# Fitting a minibinder to an ATP-binding protein

How can one small protein satisfy both charged and oily surfaces? The target, an ATP-binding protein, presents a helical site where acidic side chains lie beside methionine, phenylalanine and leucines, and a 63-residue minibinder must accommodate both. Every structure and outcome here is a computed prediction, not a laboratory measurement.

Target sequence: MSGNNVNSIELRLPSRLGFEKIAMSTASSVAKLMGFAPDRVEDLKTAVAEACINAMEHGNKLDESLIVGVILSMDETSLEVKVLDTGTGPPSGVHAPDMDKKMHGEEASRGMGMFLIQSLVDEAEWVSAPLTGSYARLVIRLRKTED

Starting binder: MRLEDMSPEELLAFKRESPRELQEELEALPRATRRRIVQILLEAQRAPSPEEREAIFERIINQ

Structure prediction before any mutation:
Amino acid sequence: MSGNNVNSIELRLPSRLGFEKIAMSTASSVAKLMGFAPDRVEDLKTAVAEACINAMEHGNKLDESLIVGVILSMDETSLEVKVLDTGTGPPSGVHAPDMDKKMHGEEASRGMGMFLIQSLVDEAEWVSAPLTGSYARLVIRLRKTED
Amino acid sequence: MRLEDMSPEELLAFKRESPRELQEELEALPRATRRRIVQILLEAQRAPSPEEREAIFERIINQ
């Protein structure tokens, strides 16, 4: 009897800009295999790139000894991509989910990328977990080419 | 003014001042246009100078 989750792919990336392209390519390949339309694939790639860059720059502070984890999970109708950082500087959970209108005087870039990519995917979520690190969660769901 | 007619500076200012309104307008755009505007914003927010932001805009708009 197998208890393995054969519907997931895990990547462990150095926190160096440029390596997000590996996650983008992997997400693109998986989405194509699942039958997502080309525009959905391009939207997902854009969202995955931003989540990875955010994890590398803001989560791990470009410390190449820290890993960005990328977990792609798929079921019959959806592709979920979690992007995890292991750094010590996750944003406060209150700030990330509650994006507000004040952007002056404070570098709120950690939450602003997630805010922007919400429009490209079906679900986008930033979760802060002080003991286990933070992650971004992105989901796209299969449907016909149009809604 | 529509989002696709804004300069990089106008887009960044809109994002800073009215982020939820920006989200609503993005969702009303066709996917390809929406993605280009988001790409401009994501790259421009990392650019250190106005000259680099304009170059990003020109590159993406001409895709």
């Amino acid at each position: 009897m197998s208890g393995n989750n054969v519907n997931s792919i895990e990547l462990r990336l150095p926190s160096r800009l440029g390596f997000e392209k590996i996650a983008m390519s992997t997400a693109s390949s998986v989405a194509k295999l699942m039958g997502f339309a080309p525009d959905r694939v391009e939207d997902l790639k854009t969202a995955v790139a931003e989540a990875c860059i955010n994890a590398m720059e803001h989560g791990n502070k470009l410390d190449e000894s820290l890993i960005v984890g990328v977990i792609l999970s798929m079921d019959e109708t959806s592709l979920e991509v979690k992007v995890l950082d292991t750094g010590t500087g996750p944003p406060s959970g209150v700030h990330a989910p509650d994006m507000d209108k004040k952007m002056h005087g404070e570098e709120a870039s950690r939450g602003m990328g997630m805010f922007l990519i919400q429009s490209l995917v079906d679900e986008a979520e930033w979760v802060s977990a002080p003991l286990t690190g933070s992650y971004a969660r992105l989901v796209i769901r299969l449907r016909k080419t149009e809604d | 003014m529509r989002l696709e007619d804004m300069s990089p500076e106008e887009l960044l200012a809109f994002k800073r001042e009215s982020p939820r309104e920006l989200q609503e307008e993005l969702e009303a755009l066709p996917r390809a246009t929406r993605r280009r505007i988001v790409q401009i914003l994501l790259e421009a927010q990392r650019a250190p100078s106005p000259e680099e932001r304009e170059a990003i805009f020109e590159r993406i708009i001409n895709q």

Each trial replaces binder residues in the working design, the best so far. Only improvements carry forward.

## Trial 1

Q: Would methionine in place of Leu26 help or hurt the interaction?

A: Hurt, according to the prediction. Both side chains, on helix 2, only graze target Leu116 and Ser119, so the contacts leave the loss unexplained.

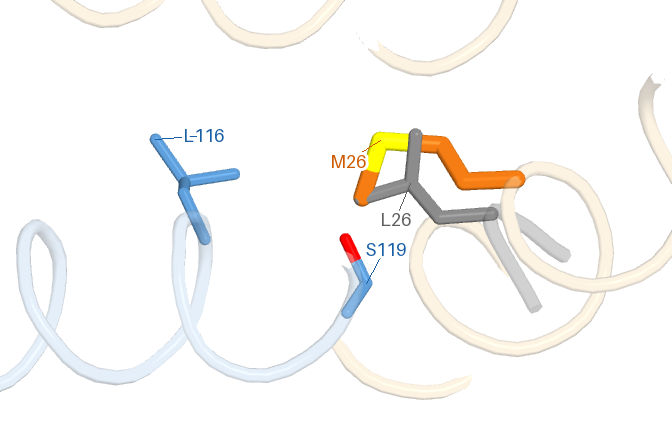
Methionine (orange) in place of Leu26 (gray), with target Leu116 and Ser119 (blue). The close-ups each come from a single predicted structure, whose polar contacts are dashed; the text goes by what most predictions agree on, which may be fewer bonds.

## Trial 2

Q: With glutamine in place of Glu43, does the binder hold on as well as before?

A: Yes, about as well in the model. Neither residue on helix 3 steadily touches the target, which may explain why removing the charge matters little.

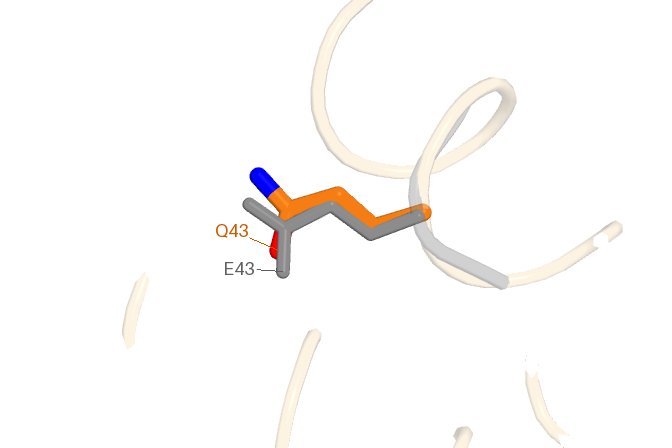
Glutamine in place of Glu43, with no target residue close enough to draw.

## Trial 3

Q: Suppose asparagine replaces Leu26, glutamate replaces Arg35 and proline replaces Leu41. Is that an upgrade?

A: No, a large predicted downgrade, with no reliable placement on the target. Arg35 forms salt bridges with target Asp39 and Asp43, which glutamate would probably repel. Proline may also distort helix 3 where Leu41 meets target Leu116.

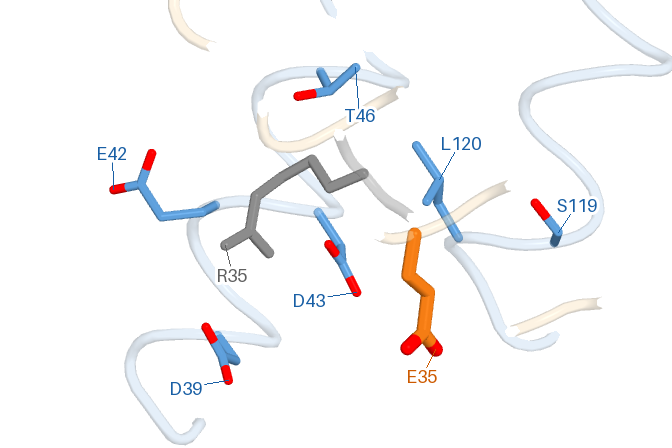
Glutamate in place of Arg35, overlaid on the earlier pose near target Asp39, Glu42 and Asp43.

## Trial 4

Q: Does a variant with arginine in place of Glu17, methionine in place of Glu27 and phenylalanine in place of Val38 at least match the working design?

A: No, it is predicted to fall far short, and its position becomes uncertain. Both glutamates have little or no target contact, whereas Val38 nestles against target Leu116 and Leu120, where an aromatic ring may not fit.

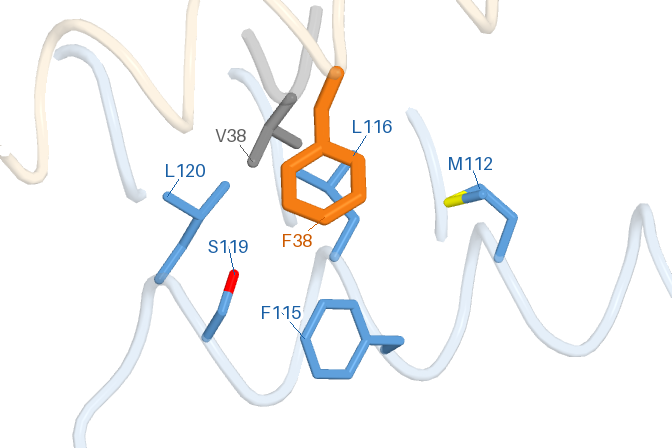
Phenylalanine in place of Val38, near target Phe115, Leu116 and Leu120.

## Trial 5

Q: Would tyrosine in place of Lys15, methionine in place of Arg31 and phenylalanine in place of Leu42 hurt the binder's grip?

A: Yes, predicted binding weakens greatly, and no dependable complex emerges. Methionine cannot keep Arg31's salt bridge to target Asp43. The new rings may also crowd target Leu116, which both Lys15 and Leu42 touch.

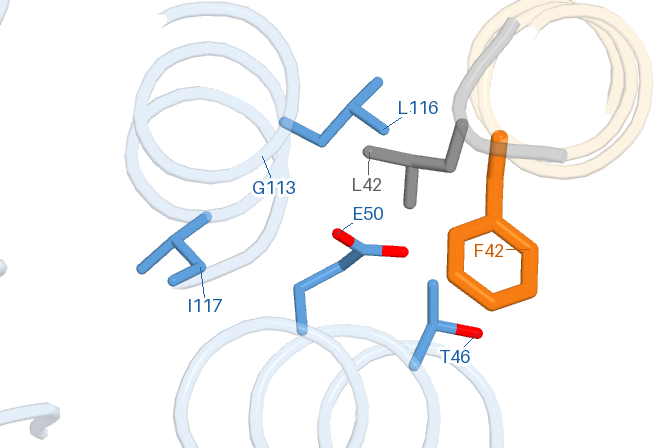
Phenylalanine in place of Leu42, near target Thr46, Glu50 and Leu116.

## Trial 6

Q: Would arginine in place of Gln39 help or hurt?

A: Help, the model predicts, and arginine joins the working design. Glutamine on helix 3 hydrogen-bonds to target Thr46. Arginine lies against target Glu42, Asp43, Thr46 and Leu120 and forms a salt bridge with Asp43, so its length and positive charge appear to suit this acidic patch.

The binder also shifts. Its Leu22 now meets target Met112, and its Leu26 and Glu27 meet target Phe115. Binder Pro19 leaves that ring, and binder Arg31 stops resting against target Asp39 and Arg40.

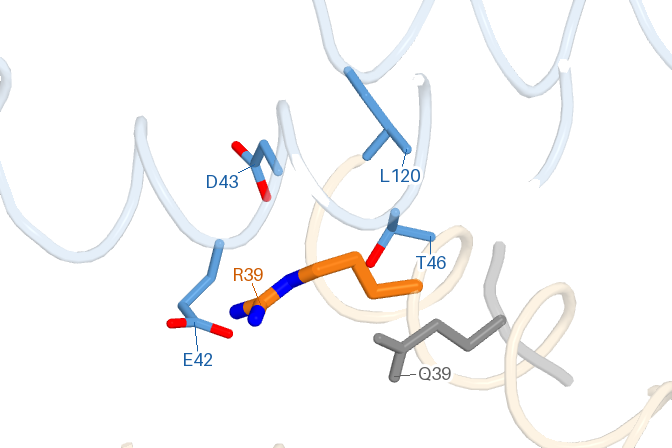
Arginine in place of Gln39, with target Glu42, Asp43, Thr46 and Leu120.

## Trial 7

Q: With phenylalanine in place of Glu27, leucine in place of Arg34 and glutamate in place of Arg35, does the binder hold on as well?

A: No, its predicted hold is far poorer and its placement unresolved. Glu27 ordinarily touches target Phe115, and Arg34 target Ser119. Reversing Arg35's charge beside the target's aspartates is a plausible cause, though not an isolated one.

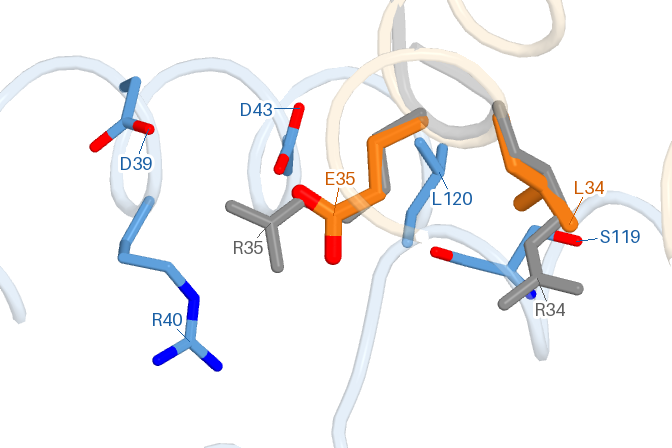
Glutamate and leucine in place of Arg35 and Arg34, overlaid on the earlier pose near target Asp39, Asp43 and Ser119.

## Trial 8

Q: Suppose lysine goes in place of Leu26. Is that an upgrade?

A: No, a predicted downgrade. Lysine touches target Leu116 and hydrogen-bonds to target Ser119, but gives up leucine's contact with target Phe115. Binder Leu41 gains packing, while Leu22, Glu27 and Arg35 lose some. Since methionine also fares worse here, leucine's shape may matter alongside its oiliness.

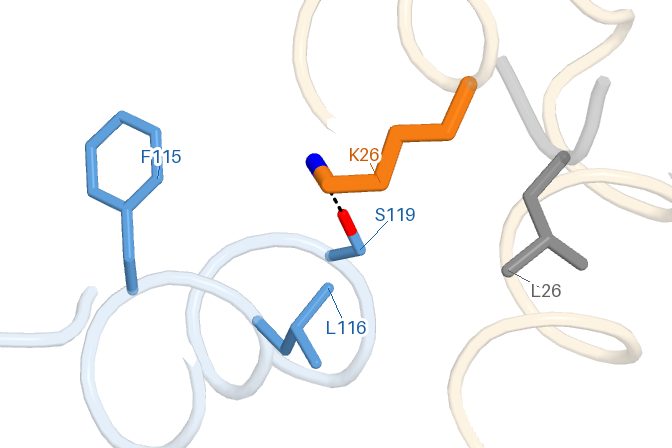
Lysine in place of Leu26, with target Phe115, Leu116 and Ser119.

## Trial 9

Q: The working design sets the bar. Do alanine in place of Val38, glutamine in place of Leu41 and histidine in place of Leu42 clear it?

A: No, the variant falls far short in the prediction and cannot be placed reliably. All three original residues touch target Leu116, Leu41 only lightly. Smaller or more polar side chains probably cover this oily surface poorly.

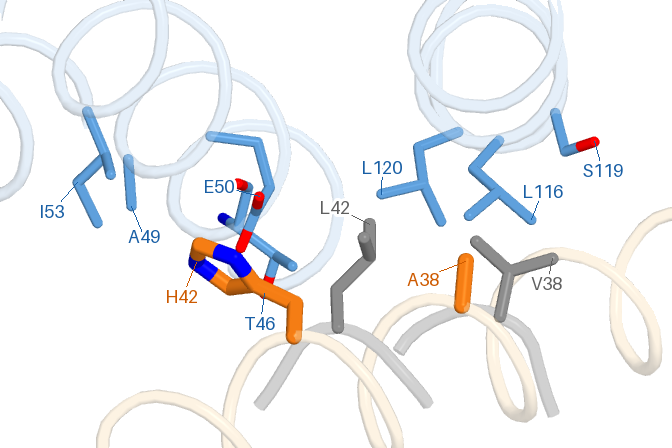
Histidine and alanine in place of Leu42 and Val38, overlaid on the earlier pose near target Thr46, Leu116 and Leu120.

## Trial 10

Q: Would histidine in place of Arg39 hurt the grip?

A: Yes, it greatly weakens predicted binding. Histidine hydrogen-bonds to target Asp43 and Thr46 but loses the salt bridge and the contact with target Leu120. Binder Arg31 also loses a salt bridge to target Asp122, and binder Glu43 a hydrogen bond to target Thr46. A shorter, mostly neutral side chain seems a poor substitute.

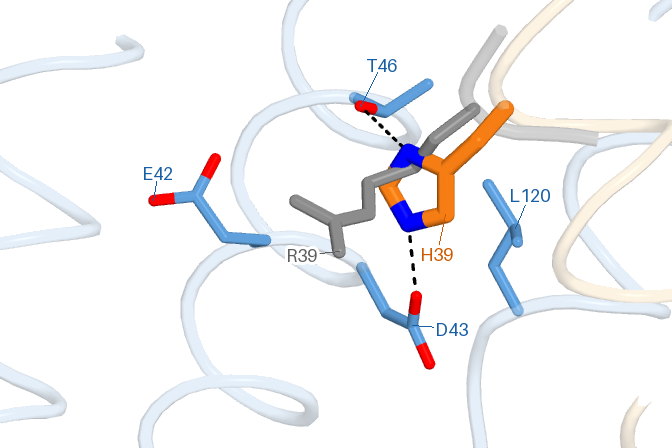
Histidine in place of Arg39, with target Glu42, Asp43, Thr46 and Leu120.

## Trial 11

Q: Would serine in place of Glu27, glutamate in place of Arg35 and valine in place of Leu42 help or hurt?

A: Hurt badly, by prediction, leaving no trustworthy bound arrangement. Glutamate would again face the target's acids. The shorter serine and valine might also lose their respective contacts with target Phe115 and Leu116.

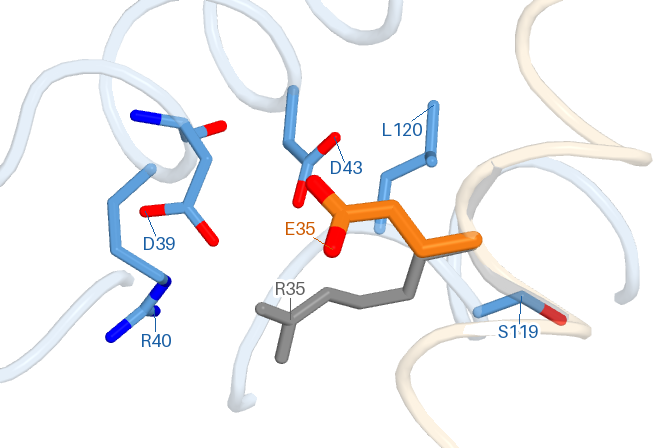
Glutamate in place of Arg35, overlaid on the earlier pose near target Asp39, Arg40 and Asp43.

## Trial 12

Q: With leucine in place of Phe14, glutamate in place of Gln23 and glutamine in place of Glu43, does the binder hold on as well?

A: Yes, and even better in the model, so all three carry forward. Binder position 14 still lacks steady target contact, 23 still touches target Phe115, and 43 still hydrogen-bonds to target Thr46. Binder Arg31 loses its bridge to target Asp122, and Arg39 its contact with target Leu120. These contacts do not explain the gain.

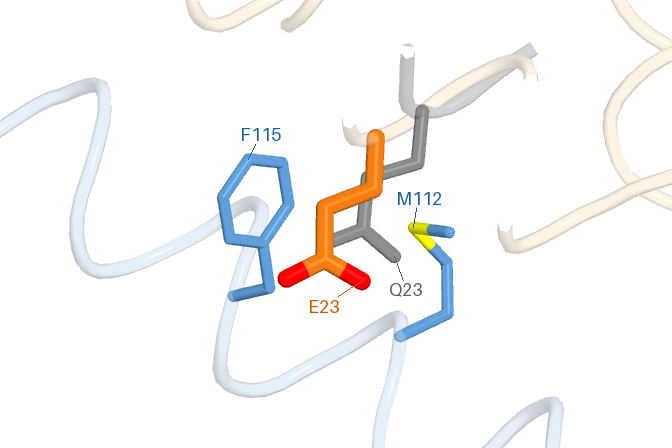
Glutamate in place of Gln23, with target Met112 and Phe115.

## Trial 13

Q: Suppose histidine replaces Arg39, isoleucine replaces Leu41 and asparagine replaces Leu42. Is that an upgrade?

A: No, a steep predicted downgrade, with the binding geometry in doubt. Histidine alone already costs the salt bridge to target Asp43. Polar asparagine may add to the damage where Leu42 rests against target Thr46, Glu50 and Leu116.

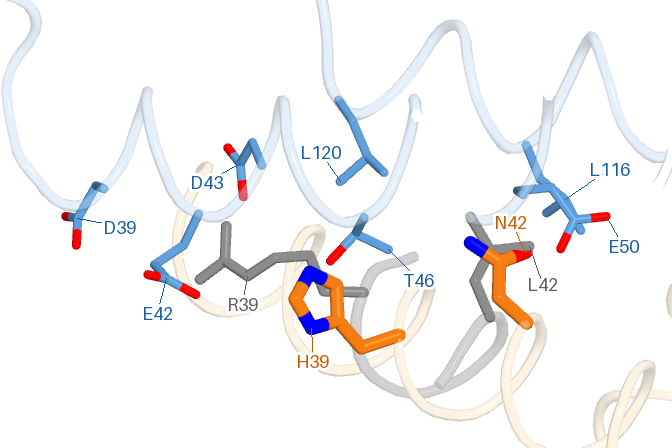
Histidine and asparagine in place of Arg39 and Leu42, near target Asp43, Thr46 and Leu116.

## Trial 14

Q: Does a variant with valine in place of Ile37, isoleucine in place of Leu41 and glutamine in place of Glu54 at least match the working design?

A: Yes, it is predicted to surpass it, and becomes the working design. Isoleucine, like leucine, merely brushes target Leu116, and positions 37 and 54 have no lasting target contact. The contacts offer no explanation, and no single replacement earns the credit.

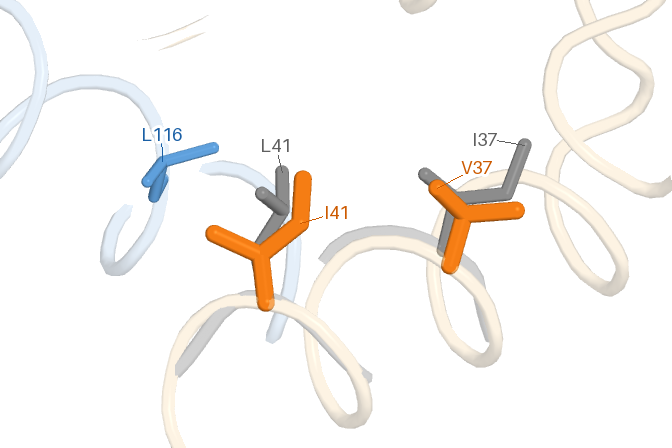
Isoleucine and valine in place of Leu41 and Ile37, with target Leu116.

## Trial 15

Q: Would aspartate in place of Glu9, valine in place of Ile40 and alanine in place of Phe57 hurt the grip?

A: No, binding is expected to hold roughly steady. These positions, on helices 1, 3 and 4, make no consistent target contact before or after. The working design stays.

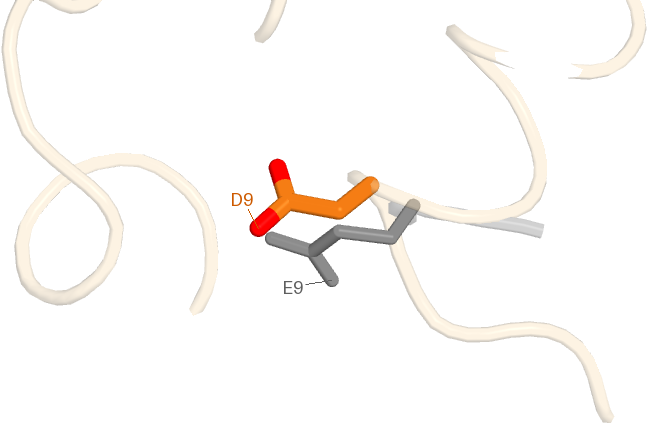
Aspartate in place of Glu9, with no target residue close enough to draw.

## Trial 16

Q: Would leucine in place of Glu23, glutamine in place of Arg39 and leucine in place of Ile41 help or hurt?

A: Hurt greatly, the model predicts. Leu23 touches target Phe115, Gln118 and Ser119, and Leu41 meets target Leu116, but Gln39 trades the salt bridge with target Asp43 for a hydrogen bond to Thr46. The binder shifts, and its Leu22, Leu26 and Glu27 lose the contacts gained in trial 6. That reversal suggests losing arginine is the main cause.

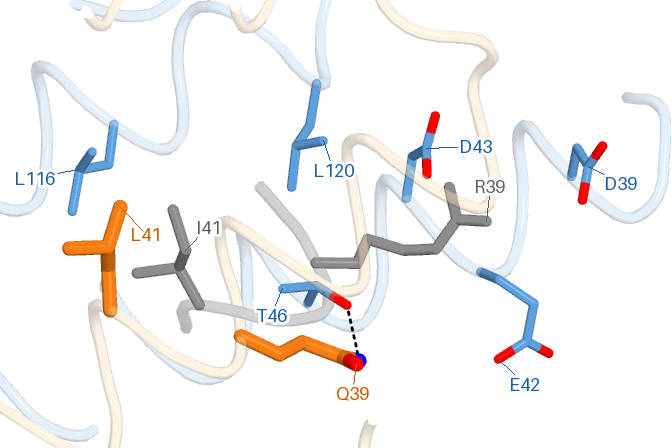
Glutamine and leucine in place of Arg39 and Ile41, near target Asp43, Thr46 and Leu116.

## Trial 17

Q: With lysines in place of Glu27 and Arg36, and leucine in place of Ile61, does the binder hold on as well?

A: Yes, about as well by prediction, so nothing carries forward. Position 27 touches target Phe115 with either charge, perhaps through the side chain's hydrocarbon portion. The other positions never steadily engage the target.

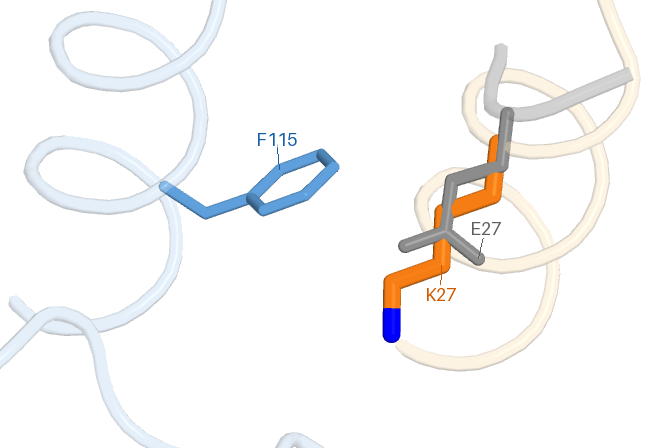
Lysine in place of Glu27, with target Phe115.

## Trial 18

Q: Suppose threonine replaces Ser49, alanine replaces Phe57 and leucine replaces Ile61. Is that an upgrade?

A: No, the prediction is more of a wash, and none is kept. Position 49 lies in a loop and the others on helix 4, all without persistent target contact in either version.

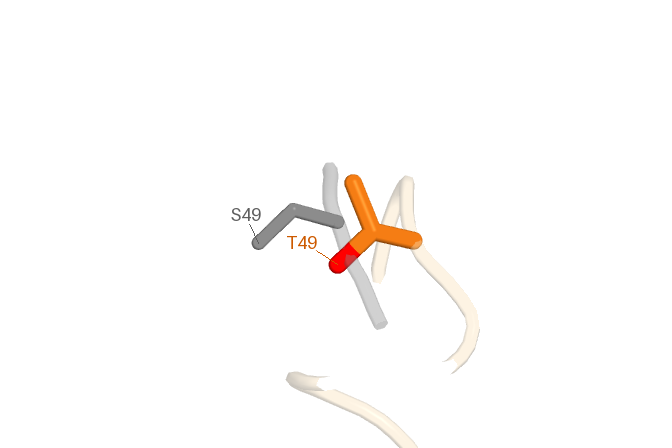
Threonine in place of Ser49, with no target residue close enough to draw.

## Trial 19

Q: Do isoleucine in place of Leu22, glutamate in place of Arg35 and arginine in place of Leu42 clear the working design's bar?

A: No, predicted binding falls far short, without a convincing fit. Leu22 normally meets target Met112. Arginine at 42 could in principle pair with target Glu50, but would bring charge against oily target Leu116, while glutamate at 35 probably repels the target's aspartates.

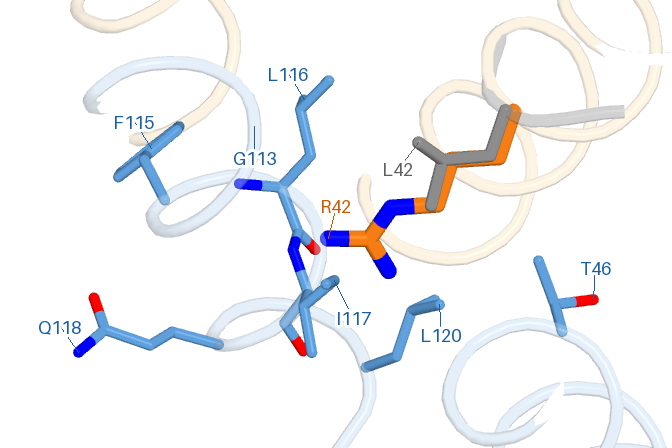
Arginine in place of Leu42, overlaid on the earlier pose near target Thr46, Leu116 and Leu120.

## What this target wants

The best design comes from trial 14 and combines the replacements of trials 6, 12 and 14. Its predicted binding is far better than the starting binder's, and its interface is modelled with confidence.

Final binder: MRLEDMSPEELLALKRESPRELEEELEALPRATRRRVVRIILQAQRAPSPEERQAIFERIINQ

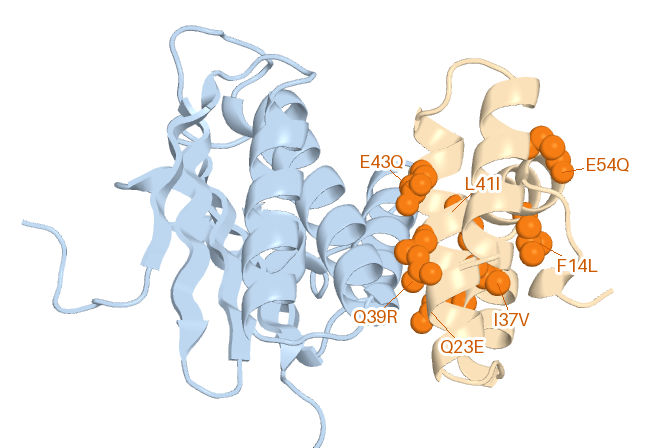
The final complex, with the target pale blue, the binder pale orange and side chains that differ from the start as orange spheres.

The predictions favor long, positive side chains on helix 3 facing the acids: Arg39 toward target Asp43, and Arg35 toward target Asp39 and Asp43. Single replacements support Arg39, whereas the evidence for Arg35 comes from combinations.

They also favor aliphatic side chains over the oily patch, with Val38 against target Leu116 and Leu120, Leu42 against target Leu116, Leu26 against target Phe115 and Leu22 against target Met112. Of these, only Leu26 is tested alone. Binder Gln43 and Gln45 add hydrogen bonds to target Thr46 and Glu50, respectively, and binder position 27 appears to tolerate either charge.

The predictions disfavor histidine or glutamine at binder position 39, and methionine or lysine at 26. Every combination that puts glutamate at 35 or replaces Val38 or Leu42 also fares far worse, although the blame within each remains uncertain.